Interviewer: The target is the Aminopeptidase P N-terminal domain-containing protein from Chromadorea.

Target sequence: MSFTMGNETFTVTAKLFTENRLRLVKMLKNKVQPGSVIVLKGGIEQNRYNTDAMDLPFRQESYFFWTFGVHESNCFGAIDIDSGKSFLFPPRLHPDFAIWHGNINNEEWYQKKYEVDEVHFNDQNIIIETLTNLHAKHVLLLV

Starting minibinder: GDFEEFFELIADKSDSDNGLLISIFLELMVEFFKSGDKGGISEEEREEVLEQFDEDKIDPIKAVIKLN

Co-folded model of the target and the binder:
Amino acid sequence: MSFTMGNETFTVTAKLFTENRLRLVKMLKNKVQPGSVIVLKGGIEQNRYNTDAMDLPFRQESYFFWTFGVHESNCFGAIDIDSGKSFLFPPRLHPDFAIWHGNINNEEWYQKKYEVDEVHFNDQNIIIETLTNLHAKHVLLLV
Amino acid sequence: GDFEEFFELIADKSDSDNGLLISIFLELMVEFFKSGDKGGISEEEREEVLEQFDEDKIDPIKAVIKLN
């Protein structure tokens, strides 16, 4: 029996999380310096034994989930406060992942599902390149 | 991993606005979970989001919700 990691029983639409991001940007835009970009780290899949894997779905980091609603692990996200543009950086999975787990979702799938403005697989330096292209001058983190 | 190192490097160069970010997150999330504010969000949707929160951690959001 194979299991999909996911959101098939989850009924909350991506609109809820889009509204959360809009409120976050609205509250921050007049209070932070121009060129500020939020960067959030999503949860990583825990290193588990196989004892109960079929019953324990991945649980997303709370702040990341409230902001993006993403069910997949090992993602990063960013929000350009000046423009309100949202970015998601899912991990690039090796093609062998599909042999064991059934599929590999492309960037368009993430963009459509989570209704973010841009999706880039998190290859080396992509987040830094994105910050550079945004002309980011300040990075805001949850520390 | 590499992304944990990235975050540590960026954190050393961040400014005081990180505290503002945390403060605004807390304000918005508390309002999201406590209020019947309509904003197009049903009580059921709100509860489903709450269920995704890590119950074994004391997140600032959970701590504020429990105190209020």

Designer: All structures and binding effects discussed here are computed predictions, not measurements.

Interviewer: The first candidate is F3H/F32P. The binder's Phe3 rests on target Phe76, and its Phe32 on target Leu16 and Trp66. What happens?

Designer: Predicted binding is weaker, and the model finds no reliable placement for the binder. Proline may disrupt helix 2, and histidine is more polar than phenylalanine, but their effects can't be separated.

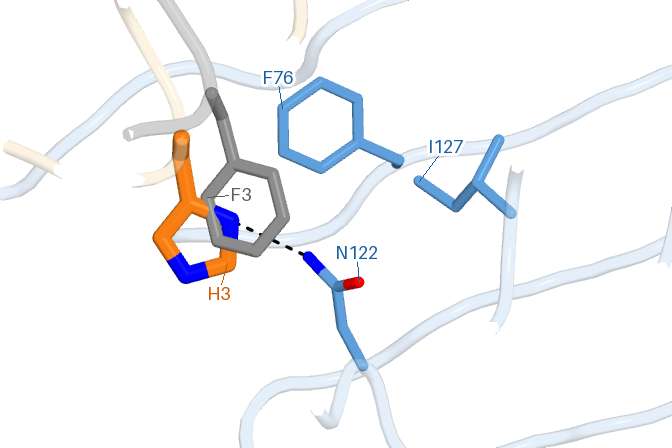
F3H near target Phe76 and Ile127, with the old side chain gray, the new one orange and target residues blue. These views use one predicted model apiece and draw its polar contacts as dashes; the discussion ignores those that don't recur across predictions.

Interviewer: What about E4S/F32Y? The binder's Glu4 has no lasting target contact.

Designer: The pair is predicted to be tolerated, without gain, so the starting design remains the running best. Tyr32 keeps target Trp66 but loses Leu16, while Ser4 stays off the interface.

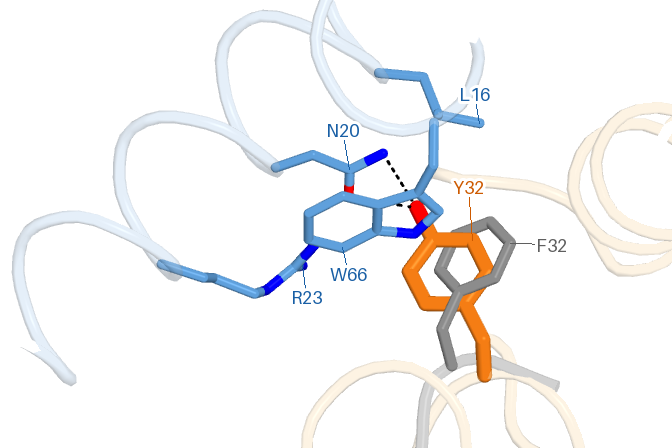
F32Y with target Leu16, Asn20, Arg23 and Trp66.

Interviewer: And L28Y/I61F? Binder Leu28 nestles among target Arg23, Leu24, Met27 and Trp66, while binder Ile61 has no consistent partner.

Designer: That is expected to reduce affinity. The binding geometry becomes uncertain. Tyrosine may be too bulky for that enclosed spot, though I61F could also contribute.

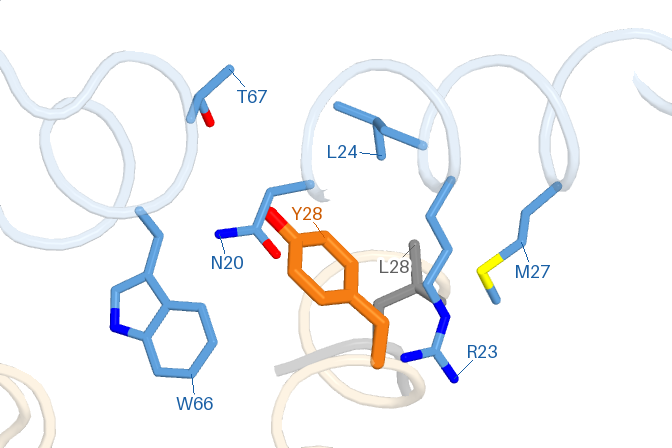
L28Y among target Arg23, Leu24, Met27 and Trp66.

Interviewer: Take D17N/N18S/F53L. Binder Asp17 touches target Leu140, and binder Asn18 hydrogen-bonds to the target's Leu141 backbone. Binder Phe53 lies against target Ser62 and Trp66, its backbone bonding to Arg59.

Designer: Predicted binding is about the same, so nothing is kept. Asn17 retains its contact, Ser18 loses the hydrogen bond, and Leu53 loses only Trp66. A smaller hydrophobic residue seems acceptable at 53.

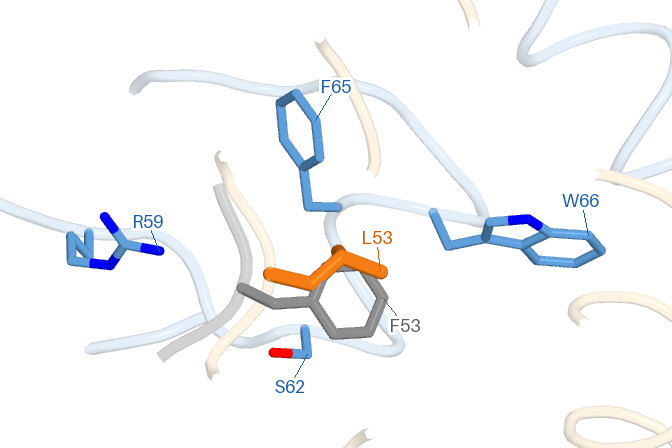
F53L beside target Arg59, Ser62, Phe65 and Trp66.

Interviewer: How does F32L/E55M/D59Y fare? Of these binder positions, only Phe32 steadily touches the target.

Designer: It is less likely to bind, by the model, and no clear complex emerges. Leucine may cover target Leu16 and Trp66 poorly, or replacing two acids may unsettle binder helix 4.

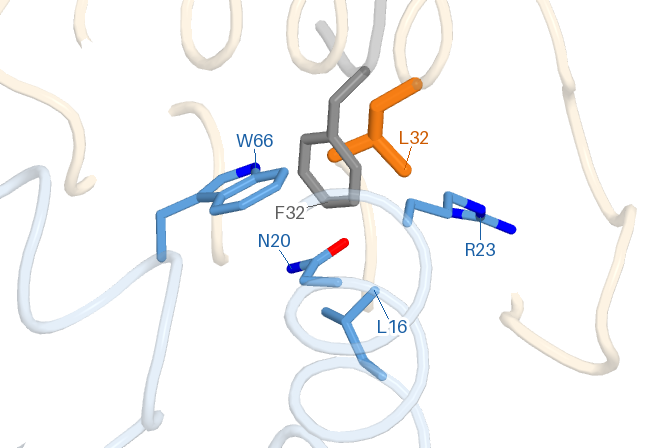
F32L near target Leu16 and Trp66.

Interviewer: What does G39F do? Gly39, in a binder loop, only grazes target Arg23.

Designer: It is expected to enhance affinity greatly, and becomes the running best. Phe39 lies against target Arg23, although the binder's backbone hydrogen bonds to target Arg59 disappear. The ring probably covers arginine surface that glycine left bare.

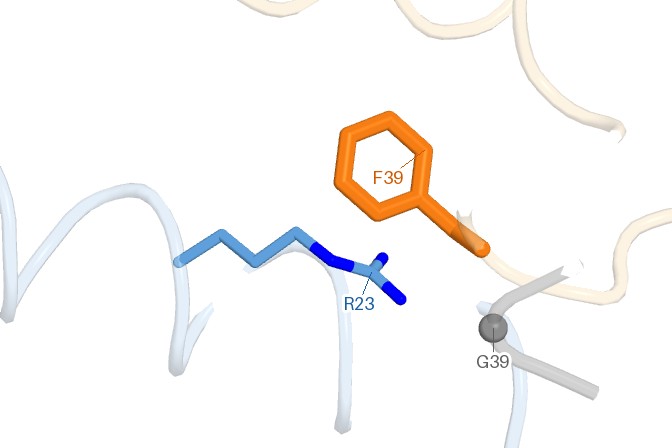
G39F beside target Arg23.

Interviewer: On that background comes I10L/I22R/I24A. Binder Ile10 contacts target Val39, Val139 and Leu141, binder Ile22 meets Leu142, and binder Ile24 meets Met27 and Leu28.

Designer: The combination is predicted to stabilize the complex, and all three carry forward. Arg22 keeps target Leu142 and adds a hydrogen bond to the Val143 backbone. Ala24 keeps both partners, while Leu10 merely brushes target Leu131. The new bond may help, but no mutation can take sole credit.

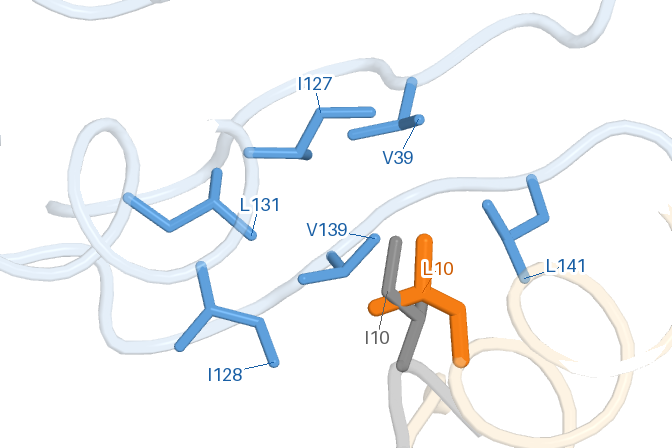
I10L among target Val39, Leu131, Val139 and Leu141.

Interviewer: Consider A11S/N18S/Q52E. Binder Ala11 skims target Leu141, binder Asn18 bonds to that residue's backbone and touches Val143, and binder Gln52 rests on target Phe10 and Phe65.

Designer: Together they are predicted to be damaging. Ser11 changes little, Ser18 keeps the hydrogen bond but loses the packing, and Glu52 loses target Phe10. Either loss might matter.

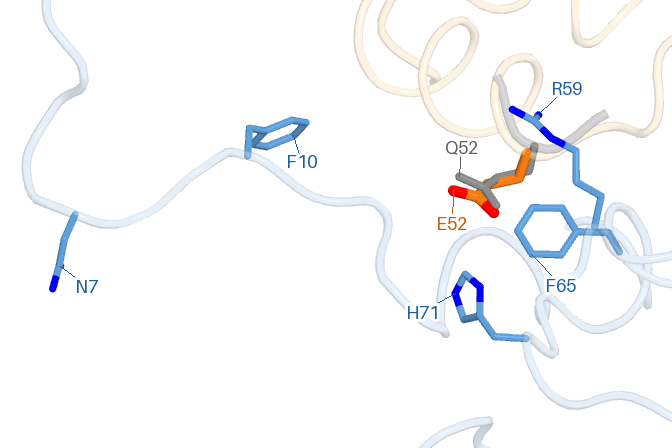
Q52E near target Phe10, Arg59 and Phe65.

Interviewer: And Q52E alone, between those same target rings?

Designer: Predicted binding is weaker here too. Glu52 touches both Phe10 and Phe65, so lost contacts don't explain it. A negative charge is probably less comfortable against aromatic rings than a neutral amide is.

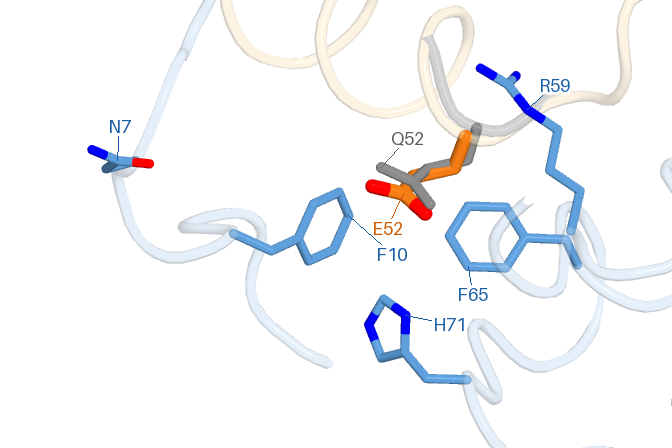
Q52E alone, with target Phe10 and Phe65.

Interviewer: What about R22M/F53D? Binder Arg22 engages target Leu142 and Val143. Binder Phe53 now contacts target Ser62, Phe65 and Trp66, with its backbone bond to Arg59 restored.

Designer: This is predicted to destabilize the complex severely, leaving no dependable binding arrangement. Methionine can't make arginine's side-chain hydrogen bond, and aspartate brings charge to an aromatic patch. Either could be responsible.

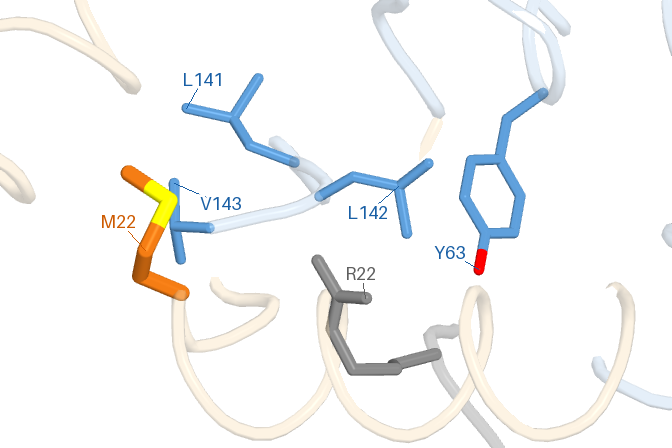
R22M, overlaid on the earlier design's pose, near target Leu142 and Val143.

Interviewer: And E44Y/F53D? Binder Glu44 has no regular target partner.

Designer: Again the candidate is far less likely to bind, by the model, and its placement is unresolved. The shared F53D is the likely cause, though it is never isolated. Since leucine was tolerated there, the patch seems to need hydrophobic cover.

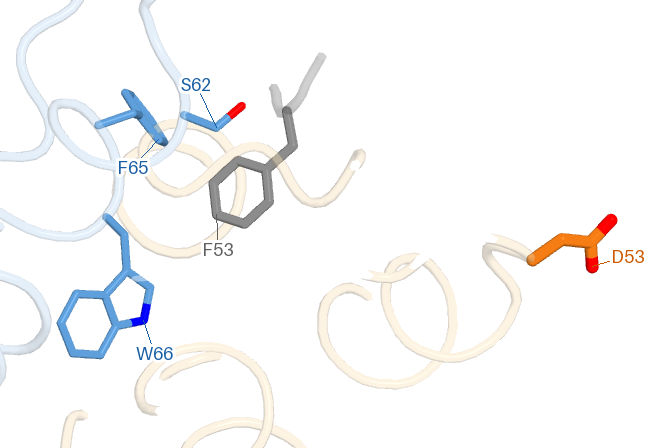
F53D, superimposed on the earlier design's pose, beside target Ser62, Phe65 and Trp66.

Interviewer: How about R22A/E48K? Besides removing the arginine, it replaces binder Glu48, which touches target Phe10 and Val12 and hydrogen-bonds to Thr11.

Designer: Expected affinity is essentially unchanged, and the running best stands. Ala22 hardly reaches target Leu142, and Lys48 keeps only the Thr11 bond. A new salt bridge from binder Lys57 to target Glu61 may compensate. Arg22 looks dispensable, which further implicates F53D.

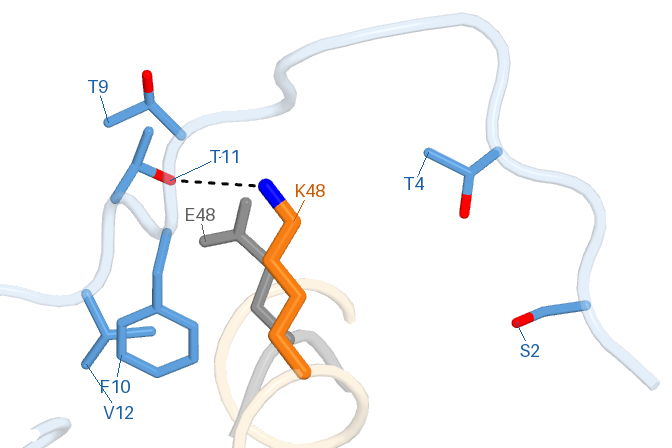
E48K beside target Phe10, Thr11 and Val12.

Interviewer: Take F7L/K57V. Binder Phe7 sits on target Phe76 and Leu141, and binder Lys57 only brushes target Tyr63.

Designer: The pair is predicted to be advantageous and joins the running best. Leu7 contacts target Val39 and Phe76, Val57 settles against Ser62 and Tyr63, and binder Phe39 now reaches target Trp66. Compact hydrophobic side chains may fit better, though either mutation could supply the gain.

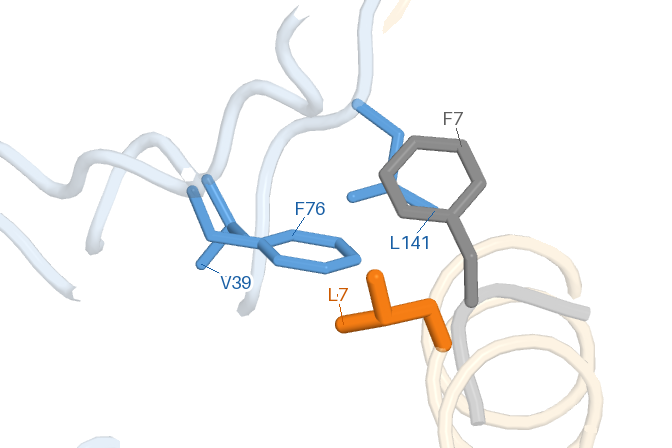
F7L, with the old binder overlaid on the new pose, near target Val39, Phe76 and Leu141.

Interviewer: What does F32Y do alone on this background? Binder Phe32 still touches target Leu16 and Trp66.

Designer: Predicted binding is much weaker. Tyr32 keeps both partners, but binder Phe39 loses target Trp66, and contacts with target Leu140 and Thr11 also loosen. Tyrosine was tolerated alongside E4S before Phe39 arrived, so perhaps its hydroxyl suits only a less crowded site.

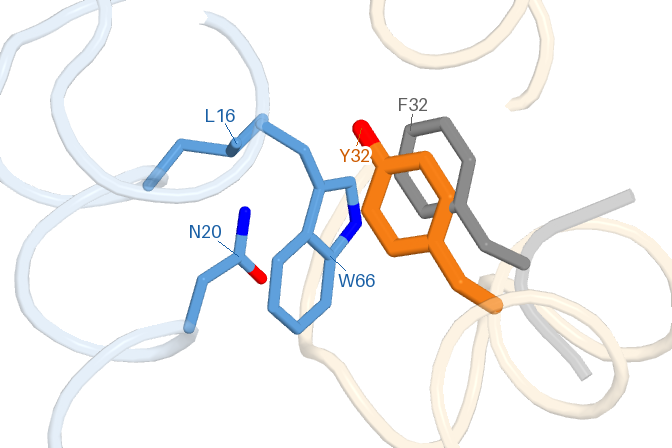
F32Y with target Leu16, Asn20 and Trp66.

Interviewer: And F3L/D17N? Binder Phe3 lies on target Phe76 and Ile127, and binder Asp17 on target Leu140.

Designer: These are expected to enhance affinity, and both are kept. Their partners stay the same, but binder Phe6 gains target Leu131, and binder Leu10 gains target Lys137 and His138. Leucine may let helix 1 sit closer. D17N also removes charge beside a hydrophobic residue, although an earlier candidate containing it showed no gain.

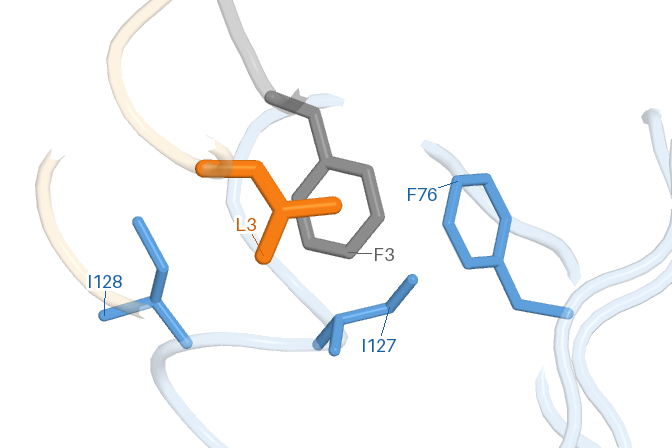
F3L beside target Phe76, Ile127 and Ile128.

Interviewer: What about F25L/Q52E? Binder Phe25 is surrounded by target Leu24, Leu40, Tyr63, Trp66 and Leu142, and binder Gln52 touches Phe65.

Designer: It is predicted to destabilize the complex, despite a new salt bridge from binder Asp54 to target Arg59. Leu25 no longer reaches target Leu40, and Glu52 stays on Phe65. The pocket may be underfilled, but Q52E was unfavorable alone and could explain the result.

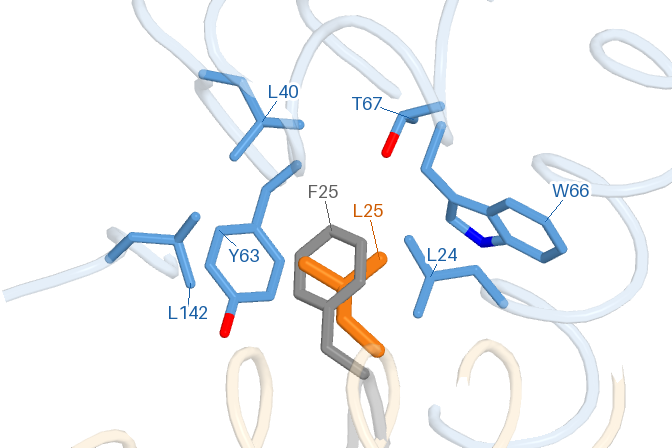
F25L among target Leu24, Leu40, Tyr63, Trp66 and Leu142.

Interviewer: Which design is best overall?

Designer: The one carrying F3L/F7L/I10L/D17N/I22R/I24A/G39F/K57V. Its predicted binding is far stronger than the starting design's, and its interface is modelled with confidence.

Its sequence is: GDLEEFLELLADKSDSNNGLLRSAFLELMVEFFKSGDKFGISEEEREEVLEQFDEDVIDPIKAVIKLN

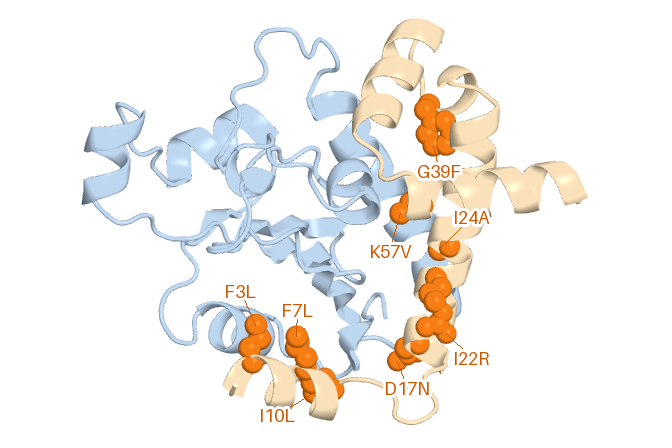
The final complex, with the target pale blue, the binder pale orange and side chains that differ from the start as orange spheres.

Interviewer: What does this target want from a binder?

Designer: The predictions favor broad hydrophobic coverage. Binder Leu21, Phe25, Leu28, Met29 and Phe32 form the core, over a target surface that includes Leu24, Tyr63, Trp66 and Leu142. The clearest single gain comes from an aromatic ring at binder position 39, against target Arg23.

Around that core, they favor leucines at binder positions 3, 7 and 10, a hydrophobic residue at 53 and valine at 57, though that evidence comes from combined mutations. Neutral amides suit binder positions 17, 18 and 52, with Asn18 bonding to the target's Leu141 backbone. Positions 22 and 48 appear more forgiving.

The predictions argue against acids at binder positions 52 and 53, beside the target's aromatic rings, and against tyrosine at 32 in the Phe39 design. More tentatively, they disfavor proline or leucine at 32, extra bulk at 28 and a smaller side chain at 25.